# A nanobody interface with a Bacteroidales PIN domain protein

## The starting design

The starting design is a nanobody (VHH) that rests all three complementarity-determining regions (CDRs), and a little of its framework, against a PIN domain-containing protein from Bacteroidales. All structures and binding outcomes described here are computational predictions, not measurements.

Target sequence, possibly one domain of the full protein: MENNCVLLDTSFFIRLLNAEDPLHDNAMGYFRYFLQHDFVIKVSTIAIAEYCVKGEADDLPLKNMQIVPFNFDHALRAGKMIAEVYAEKKRRGASITPRAVVPNDTKMFAQADVELDINYYGTADVECKKVYELIKSAEGQLNFNFIDITIPYTQYFGLLDF

Starting nanobody: QVQLQESGGGSVQPGGSLTLSCAASGYTKSIVETGWFRQAPGKENEGVAAIFTVDDITTYADSVKGRFTISRDNAKDTVYLRMNSLKPEDTAIYYCASRLPPGKYTGPPDYWGQGTQVTVSS

Folding the sequences together gives this model.
């Protein structure tokens, strides 16, 4: 085990790459922290596809990152995860009927869970956080730690418990 | 392994000043954050101030903001807590603590010092 590894989603890069974004300073703080502490920064092919709906792949700092292709094992894990999300919602009395669609955040959680070297998953997306909480509640343990980047890195990684 | 040794504690009158030192030895290049905690009589342990080695960014508990300053001397592997405008409620045992990357980057510190007493009384 040499270095910690973080998988970052589309919402992170949107904040990082737009200096006018209210979360830009938070995203930049995390990005600098990861680089200076020799984290391996990973990005999913799924996140690249989402970003490229409006952006270009060359916008992304790919020289500082490793690309994680979505593969068969990720697909199997994602299917189990979304099934558990729907079962947990049902146990909580939620009225929303699931569709036969696997959301992209669930696919990327599956990548982070299957890829054992991925220690952290970072996002700015509140819906992604809700899905994470449902899976963790239902399964009890995931192979990665969740970073909500709306919390500054000095607080998330900080010693002071406030 | 990292070892932390606090010094600089003592007694002072209200409004006085003290500077605490935390000397680190061992694998100190791995330290990502060093902080000060305190435990007053009859109270729980609380965080006071912390500093990150990346860019010397500091954080403070609300109760000490504007009065305490944490700083770092990388050449001496030493972290300082300068305490000004001391109040009786600052009386506590002060502990230095650090976090290193092989463990978690969140949660409780990985290493603790032995503590140094600070007493603020008339």
């Amino acid at each position: 085990m040499e270095n910690n590894c973080v998988l970052l989603d589309t919402s992170f890069f949107i904040r990082l790459l737009n200096a006018e974004d209210p979360l830009h300073d938070n995203a930049m703080g995390y990005f600098r922290y990861f680089l200076q502490h020799d984290f391996v920064i990973k990005v999913s092919t799924i996140a690249i596809a989402e970003y490229c709906v409006k952006g270009e792949a060359d916008d992304l700092p790919l020289k500082n990152m490793q690309i994680v292709p979505f593969n068969f094992d990720h697909a199997l894990r994602a299917g189990k995860m979304i099934a558990e999300v729907y079962a947990e919602k049902k146990r909580r009395g939620a009225s929303i009927t699931p569709r036969a669609v696997v959301p992209n955040d669930t696919k990327m959680f599956a990548q982070a869970d299957v890829e054992l070297d991925i220690n952290y998953y970072g996002t700015a997306d509140v819906e992604c956080k809700k899905v994470y909480e449902l899976i963790k509640s239902a399964e009890g343990q995931l192979n990665f730690n969740f970073i909500d980047i709306t919390i500054p890195y000095t607080q998330y990684f900080g010693l002071l418990d406030f | 392994q990292v070892q932390l040794q606090e010094s600089g504690g003592g007694s002072v009158q209200p409004g006085g000043s003290l500077t605490l030192s935390c000397a680190a030895s061992g694998y100190t290049k791995s330290i990502v954050e060093t902080g000060w905690f305190r435990q007053a009589p009859g109270k729980e342990n609380e965080g006071v101030a912390a500093i990150f080695t990346v860019d010397d960014i500091t954080t403070y508990a609300d109760s000490v903001k504007g009065r305490f300053t944490i700083s770092r001397d990388n050449a001496k592997d030493t972290v300082y807590l300068r305490m000004n405008s001391l109040k009786p409620e600052d009386t506590a045992i002060y502990y230095c603590a650090s976090r290193l990357p092989p463990g978690k980057y969140t949660g409780p510190p990985d290493y603790w010092g032995q503590g140094t007493q600070v007493t603020v009384s008339s």

Residues are numbered sequentially along each chain, without an antibody numbering scheme.

Several binder residues gather around the target's C-terminal tail. Glu33 in CDR1 hydrogen-bonds to the backbone of target Leu159, and Arg99 in CDR3 to that of target Phe157. Both also lie against Leu159, as do binder Phe37 and Pro109, while binder Ala50 meets target Leu160. On the adjoining helices, binder Val32 and Val54 touch target His37, and binder Phe52 spans target Tyr33, Thr154 and Phe157. Binder Tyr105 sits among target Asn4, Tyr33, Phe39 and Phe157.

## CDR1 and the CDR3 loop

The first variant changes binder Ser30 to Gly, Gly103 to Arg and Thr106 to Ser, and its predicted affinity rises above that of the starting design. Gly103 has no stable contact, whereas Arg103 hydrogen-bonds to target Asn4 and, through its own backbone, to target Asn119 and Asn145. Binder Pro102 gains a backbone hydrogen bond to target Tyr120 and packing against Phe157, and binder Val32 now reaches target Tyr33. Ser106 gives up the threonine's contacts with target Tyr156 and Phe157, while position 30 makes no lasting contact in either form.

A long hydrogen-bond donor suits this asparagine-rich patch, so arginine is a plausible source of the gain, although the mutations are not tested separately. All three are carried forward. This variant becomes the reference, the best design so far, on which new variants are built and against which they are judged.

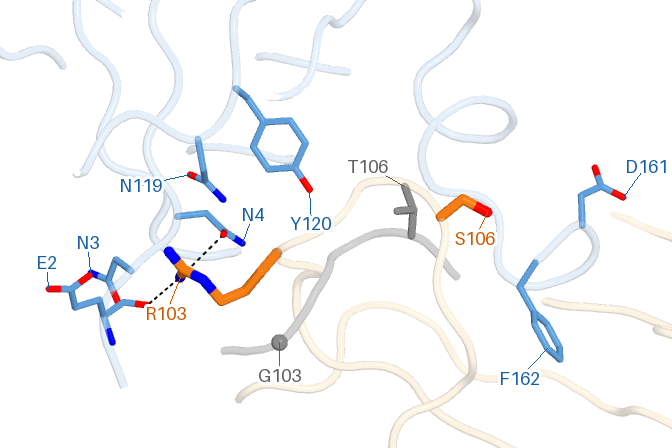
Gly103 to Arg and Thr106 to Ser near target Asn4, Asn119 and Tyr120, with the old binder laid onto the new pose, old side chains in gray, new ones in orange and target residues in blue. The close-ups each come from a single predicted structure, whose polar contacts are dashed; some don't hold up in repeat predictions, and the text doesn't count them.

When Glu33 to His and Arg103 to Gly are applied, predicted binding weakens sharply. In the reference, Glu33 holds the backbone of target Leu159 and Arg103 engages the target's asparagines. The variant cannot be placed reliably on the target, so its contacts are unknown, but disturbing both polar attachments at once may explain the loss.

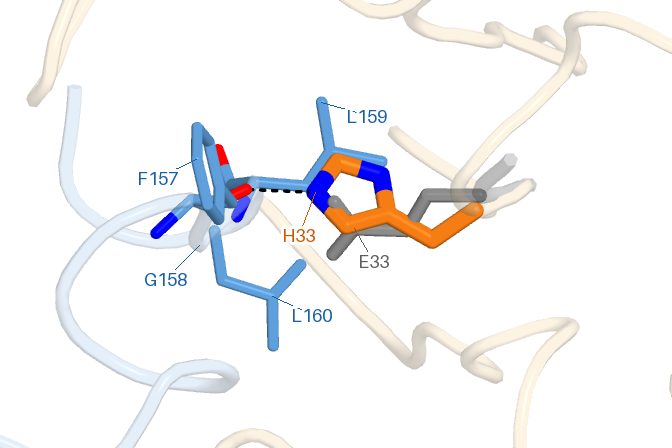
Glu33 to His beside target Phe157, Gly158, Leu159 and Leu160.

If the reference is changed by Glu33 to His, Arg103 to Gly and Ser106 to Thr, it is expected to bind far less strongly. Threonine touches target Tyr156 and Phe157 in the starting design, where the reference's serine has no steady partner. Restoring it does not offset the other two mutations, and no dependable binding geometry emerges.

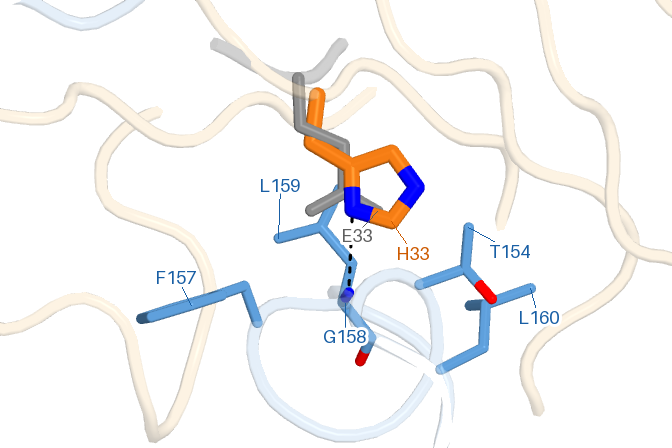
Glu33 to His with target Thr154 and Phe157 through Leu160.

Given Glu33 to His and Ser106 to Thr, the model expects greatly diminished binding. Arg103 is retained this time, yet the complex remains uncertain. Because the starting design accommodates Thr106, suspicion falls on His33. A glutamate carboxylate is well suited to accepting a hydrogen bond from a backbone amide, and a stiffer imidazole ring may not reproduce that geometry at target Leu159.

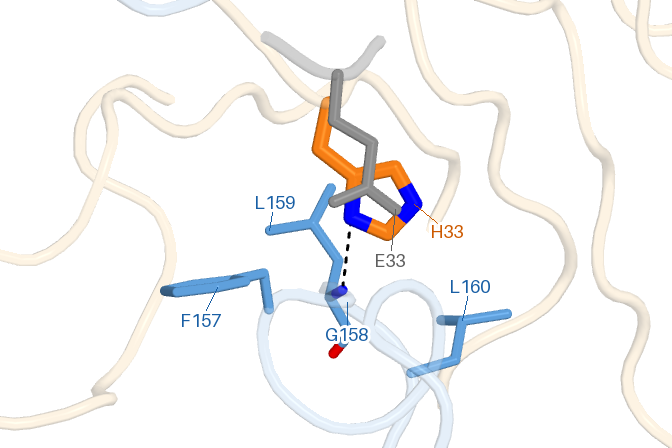
Glu33 to His alongside the target segment from Phe157 to Leu160.

## CDR2 and the residues around the target's tail

The variant with Glu33 to His, Ile57 to Trp and Arg103 to Gly has a predicted affinity far below the reference. Ile57 lies against target Tyr153 and Thr154 in the reference, so a bulky ring enters beside a helix just as two hydrogen-bonding residues are replaced. No trustworthy structure results, and the three effects cannot be separated.

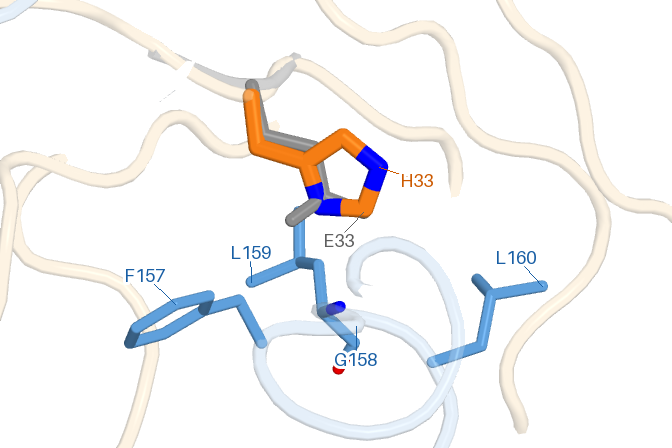
Glu33 to His near target Phe157 through Leu160, with the variant laid onto the reference pose.

With Ile57 to Trp, Ser106 to Thr and Pro109 to Ile, modelled binding weakens. Trp57 keeps the contact with target Thr154 but loses Tyr153, Thr106 finds no steady partner, and Ile109 gives up the proline's packing against target Leu159 and Phe162. Elsewhere, binder Arg103 loses its bonds to target Asn4 and Asn145, and binder Tyr105 leaves target Tyr156.

New contacts, from binder Ala61 to target Phe162 and from binder Lys104 to target Leu116 and Asn119, do not compensate. One interpretation is that the rigid proline both cradles the tail and shapes CDR3, though its role is not isolated. The reference is unchanged.

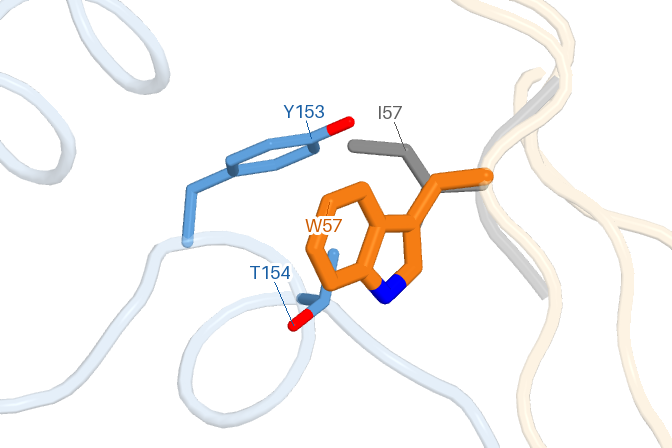
Ile57 to Trp beside target Tyr153 and Thr154.

A binder carrying Glu33 to Ser, Arg99 to Asn and Gly107 to Trp is predicted to bind much less strongly. In the reference, Glu33 and Arg99 together bond to the backbone of target Phe157, Gly158 and Leu159, while Gly107 only grazes target Phe162. Serine and asparagine are polar but may be too short to make these bonds, and tryptophan may crowd the tail. The variant's placement is too uncertain to check either idea.

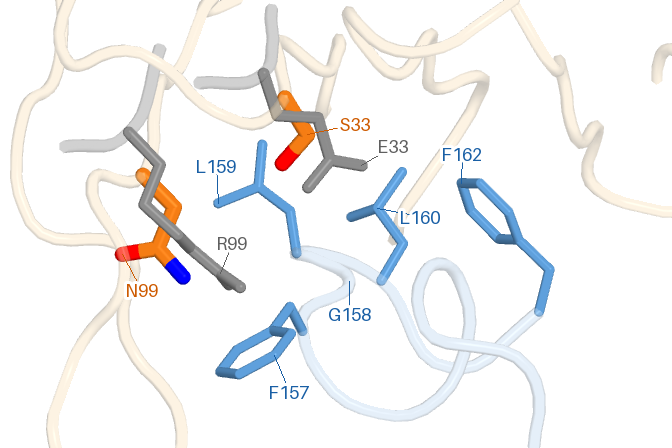
Glu33 to Ser and Arg99 to Asn around target Phe157 through Leu160 and Phe162.

For Glu33 to His with Ile57 to Trp, the model expects severely reduced binding. The mutations affect contacts with target Leu159 and with target Tyr153 and Thr154, and leave no well-defined complex. Trp57 appears in a defined complex above, where Glu33 is intact, so replacing the glutamate is the likelier cause.

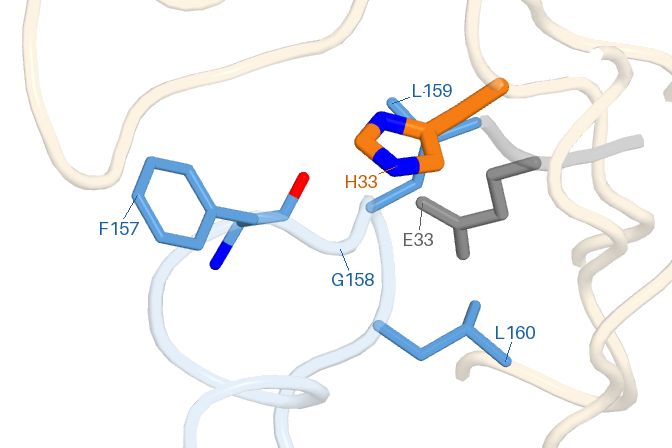
Glu33 to His next to target Gly158, Leu159 and their neighbours.

The computed affinity of the variant combining Ala50 to Val, Val54 to Ile and Gly107 to Tyr sinks far below the reference. Before mutation, Ala50 meets target Leu160, Val54 fits among target Arg32, Tyr33, Gln36 and His37, and Gly107 brushes target Phe162. Each replacement is larger, so crowding is a reasonable inference, but there is no reliable structure to locate it. Keeping Glu33 is evidently not sufficient.

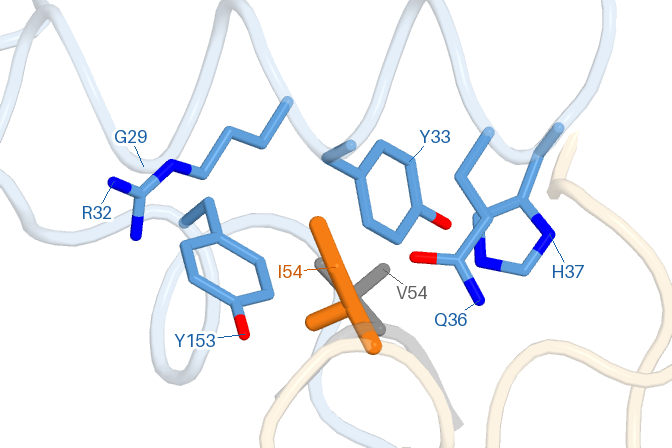
Val54 to Ile among target Arg32, Tyr33, Gln36 and His37.

When Ile31 to Leu and Glu33 to Lys are introduced, the hold on the target is expected to weaken greatly. Ile31 only skims target His37, and its replacement is conservative. Lysine, by contrast, reverses the charge at position 33 and cannot accept a hydrogen bond from the backbone of target Leu159. That seems the more damaging change, although the new contacts cannot be resolved.

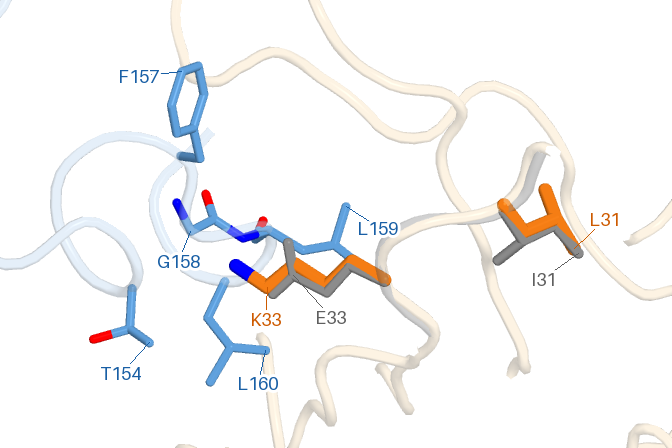
Glu33 to Lys and Ile31 to Leu with target Thr154 and Phe157 through Leu160, the variant superimposed on the reference pose.

## CDR3 and its neighbouring contacts

If the binder receives Ile57 to Arg, Pro101 to Glu and Pro109 to Tyr, it is predicted to bind far more weakly. In the reference, Ile57 covers target Tyr153 and Thr154, Pro101 lightly touches target Asn4, His37 and Phe39, and Pro109 rests on target Leu159 and Phe162. The variant has no convincing docked arrangement. Removing two prolines may loosen CDR3, and the new charges may be poorly accommodated.

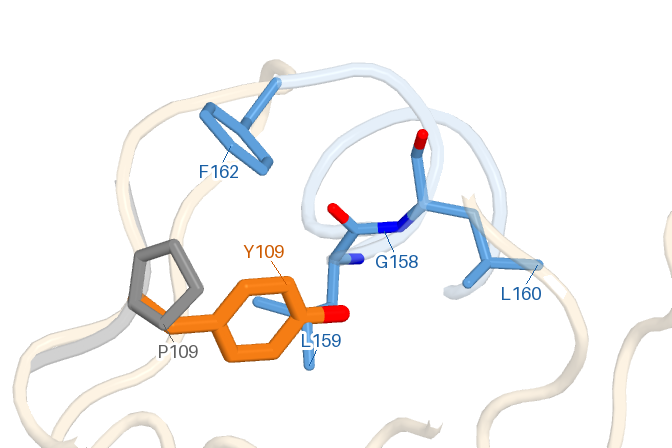
Pro109 to Tyr near target Leu159, Leu160 and Phe162, with the variant laid onto the reference pose.

Given Tyr105 to Pro and Pro108 to Arg, the model expects greatly improved binding. Tyr105 in the reference lies against target Tyr156, and Pro105 keeps that contact while adding target Asn145. Arg108 trades the proline's packing on target Phe162 for a glancing touch of Leu159. Binder Thr53 gains a hydrogen bond to target Gln36, while binder Arg99 loses its bond to the backbone of target Gly158.

These modest changes do not readily explain so large a gain. Proline restricts the backbone, so moving one within CDR3 may favor a loop shape that fits the target, but neither mutation can be credited alone. Both are carried forward into the new reference.

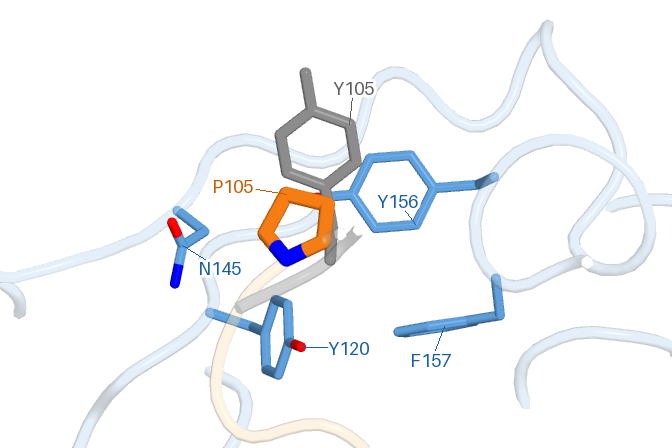
Tyr105 to Pro among target Tyr120, Asn145, Tyr156 and Phe157.

The variant with Glu33 to His, Arg103 to Gly and Arg108 to Ala falls far below this reference in predicted affinity. Arg108 has little contact to lose, but Arg103 now bonds to the backbone of target Asn3 as well as to Asn4, Asn119 and Asn145, and Glu33 still holds target Leu159. The complex becomes uncertain, plausibly because both attachments are disturbed.

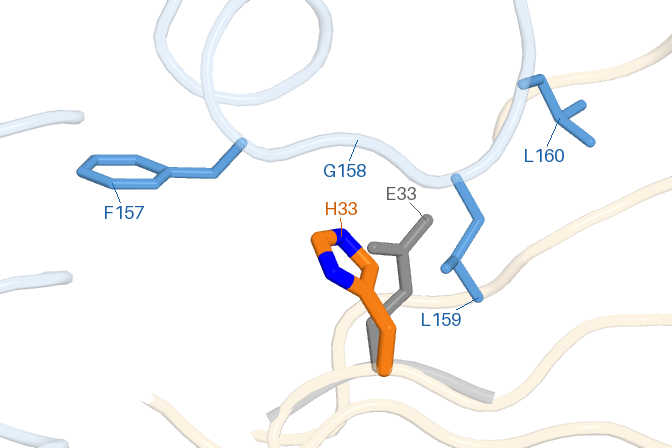
Glu33 to His beside target Phe157 through Leu160, with the variant overlaid on the reference pose.

When Glu33 to His and Ile57 to Trp are applied to the new reference, modelled binding weakens steeply. Ile57 here touches only target Thr154, while Glu33 lies along target Gly158 and Leu159. As before, this pair yields no reliable placement, so the revised CDR3 does not appear to compensate for it.

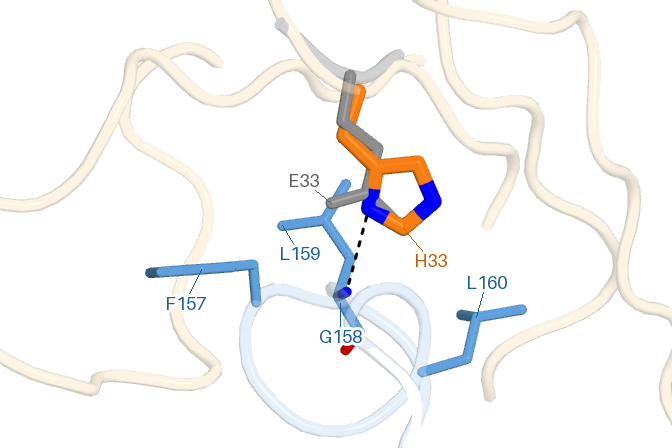
Glu33 to His with target Phe157, Gly158, Leu159 and Leu160.

With Glu33 to His, Arg103 to Gly and Ser106 to Thr, the binder is expected to bind much less strongly. Ser106 makes only marginal contact with target Gly158, so the loss more probably reflects the hydrogen bonds at stake at binder positions 33 and 103. The variant's own contacts cannot be assigned.

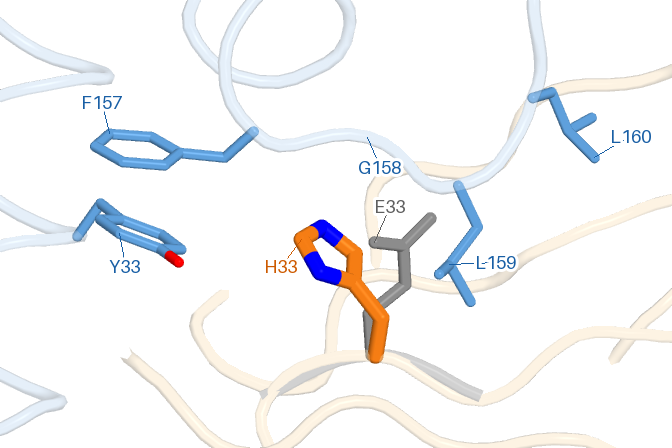
Glu33 to His near target Tyr33 and Phe157 through Leu160, with the variant laid onto the reference pose.

Given Glu33 to His, Ile57 to Trp and Ser106 to Thr, computed binding is greatly diminished. The reference residues touch target Leu159, Thr154 and Gly158, and their replacement leaves the complex unresolved despite the presence of Arg103. Trp57 and Thr106 occur together in an earlier, defined complex, which again points to position 33. The reference stands.

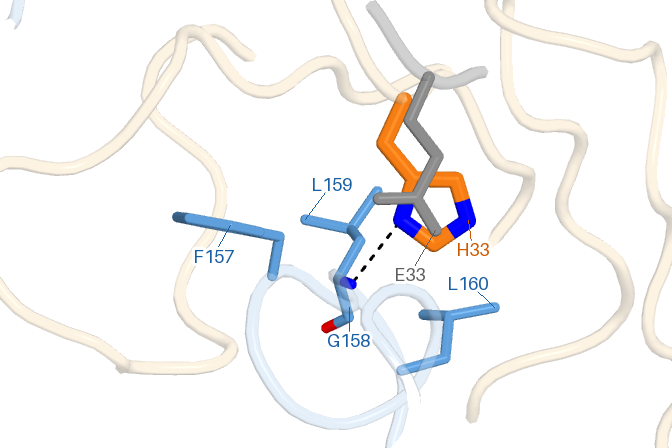
Glu33 to His at the target's Phe157 to Leu160 segment.

## The interface as a whole

The best design overall carries Ser30 to Gly, Gly103 to Arg, Tyr105 to Pro, Thr106 to Ser and Pro108 to Arg. It is predicted to bind far better than the starting design, and its interface is modelled with moderate confidence.

Final nanobody: QVQLQESGGGSVQPGGSLTLSCAASGYTKGIVETGWFRQAPGKENEGVAAIFTVDDITTYADSVKGRFTISRDNAKDTVYLRMNSLKPEDTAIYYCASRLPPRKPSGRPDYWGQGTQVTVSS

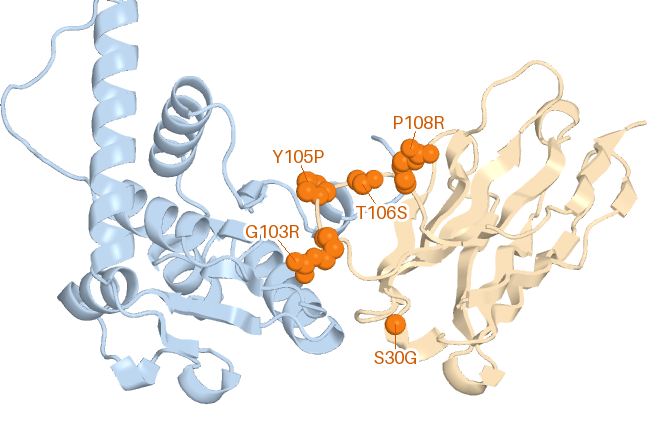
The final complex, with the target in pale blue, the binder in pale orange and side chains that differ from the start as orange spheres.

The predictions favor a binder that grips the backbone of the target's tail with long polar side chains, Glu33 and Arg99, and surrounds target Leu159 and Leu160 with nonpolar Phe37, Ala50 and Pro109. Against the helices, the favored design presents hydrophobic Val32, Phe52, Val54 and Ile57. Beside them, binder Thr53 hydrogen-bonds to target Gln36 and His37, and binder Asp55 forms a salt bridge with target Arg32. In CDR3, the predictions favor Arg103 facing the target's asparagines, the backbones of Pro102 and Lys104 bonding to target Tyr120, and a compact Pro105 against target Asn145 and Tyr156.

The clearest thing to avoid is replacing Glu33: every variant with histidine, serine or lysine there is predicted to bind far worse, although each carries other mutations too. More tentatively, the predictions disfavor tryptophan or arginine at binder position 57, added bulk across positions 50, 54 and 107, and the loss of Pro109.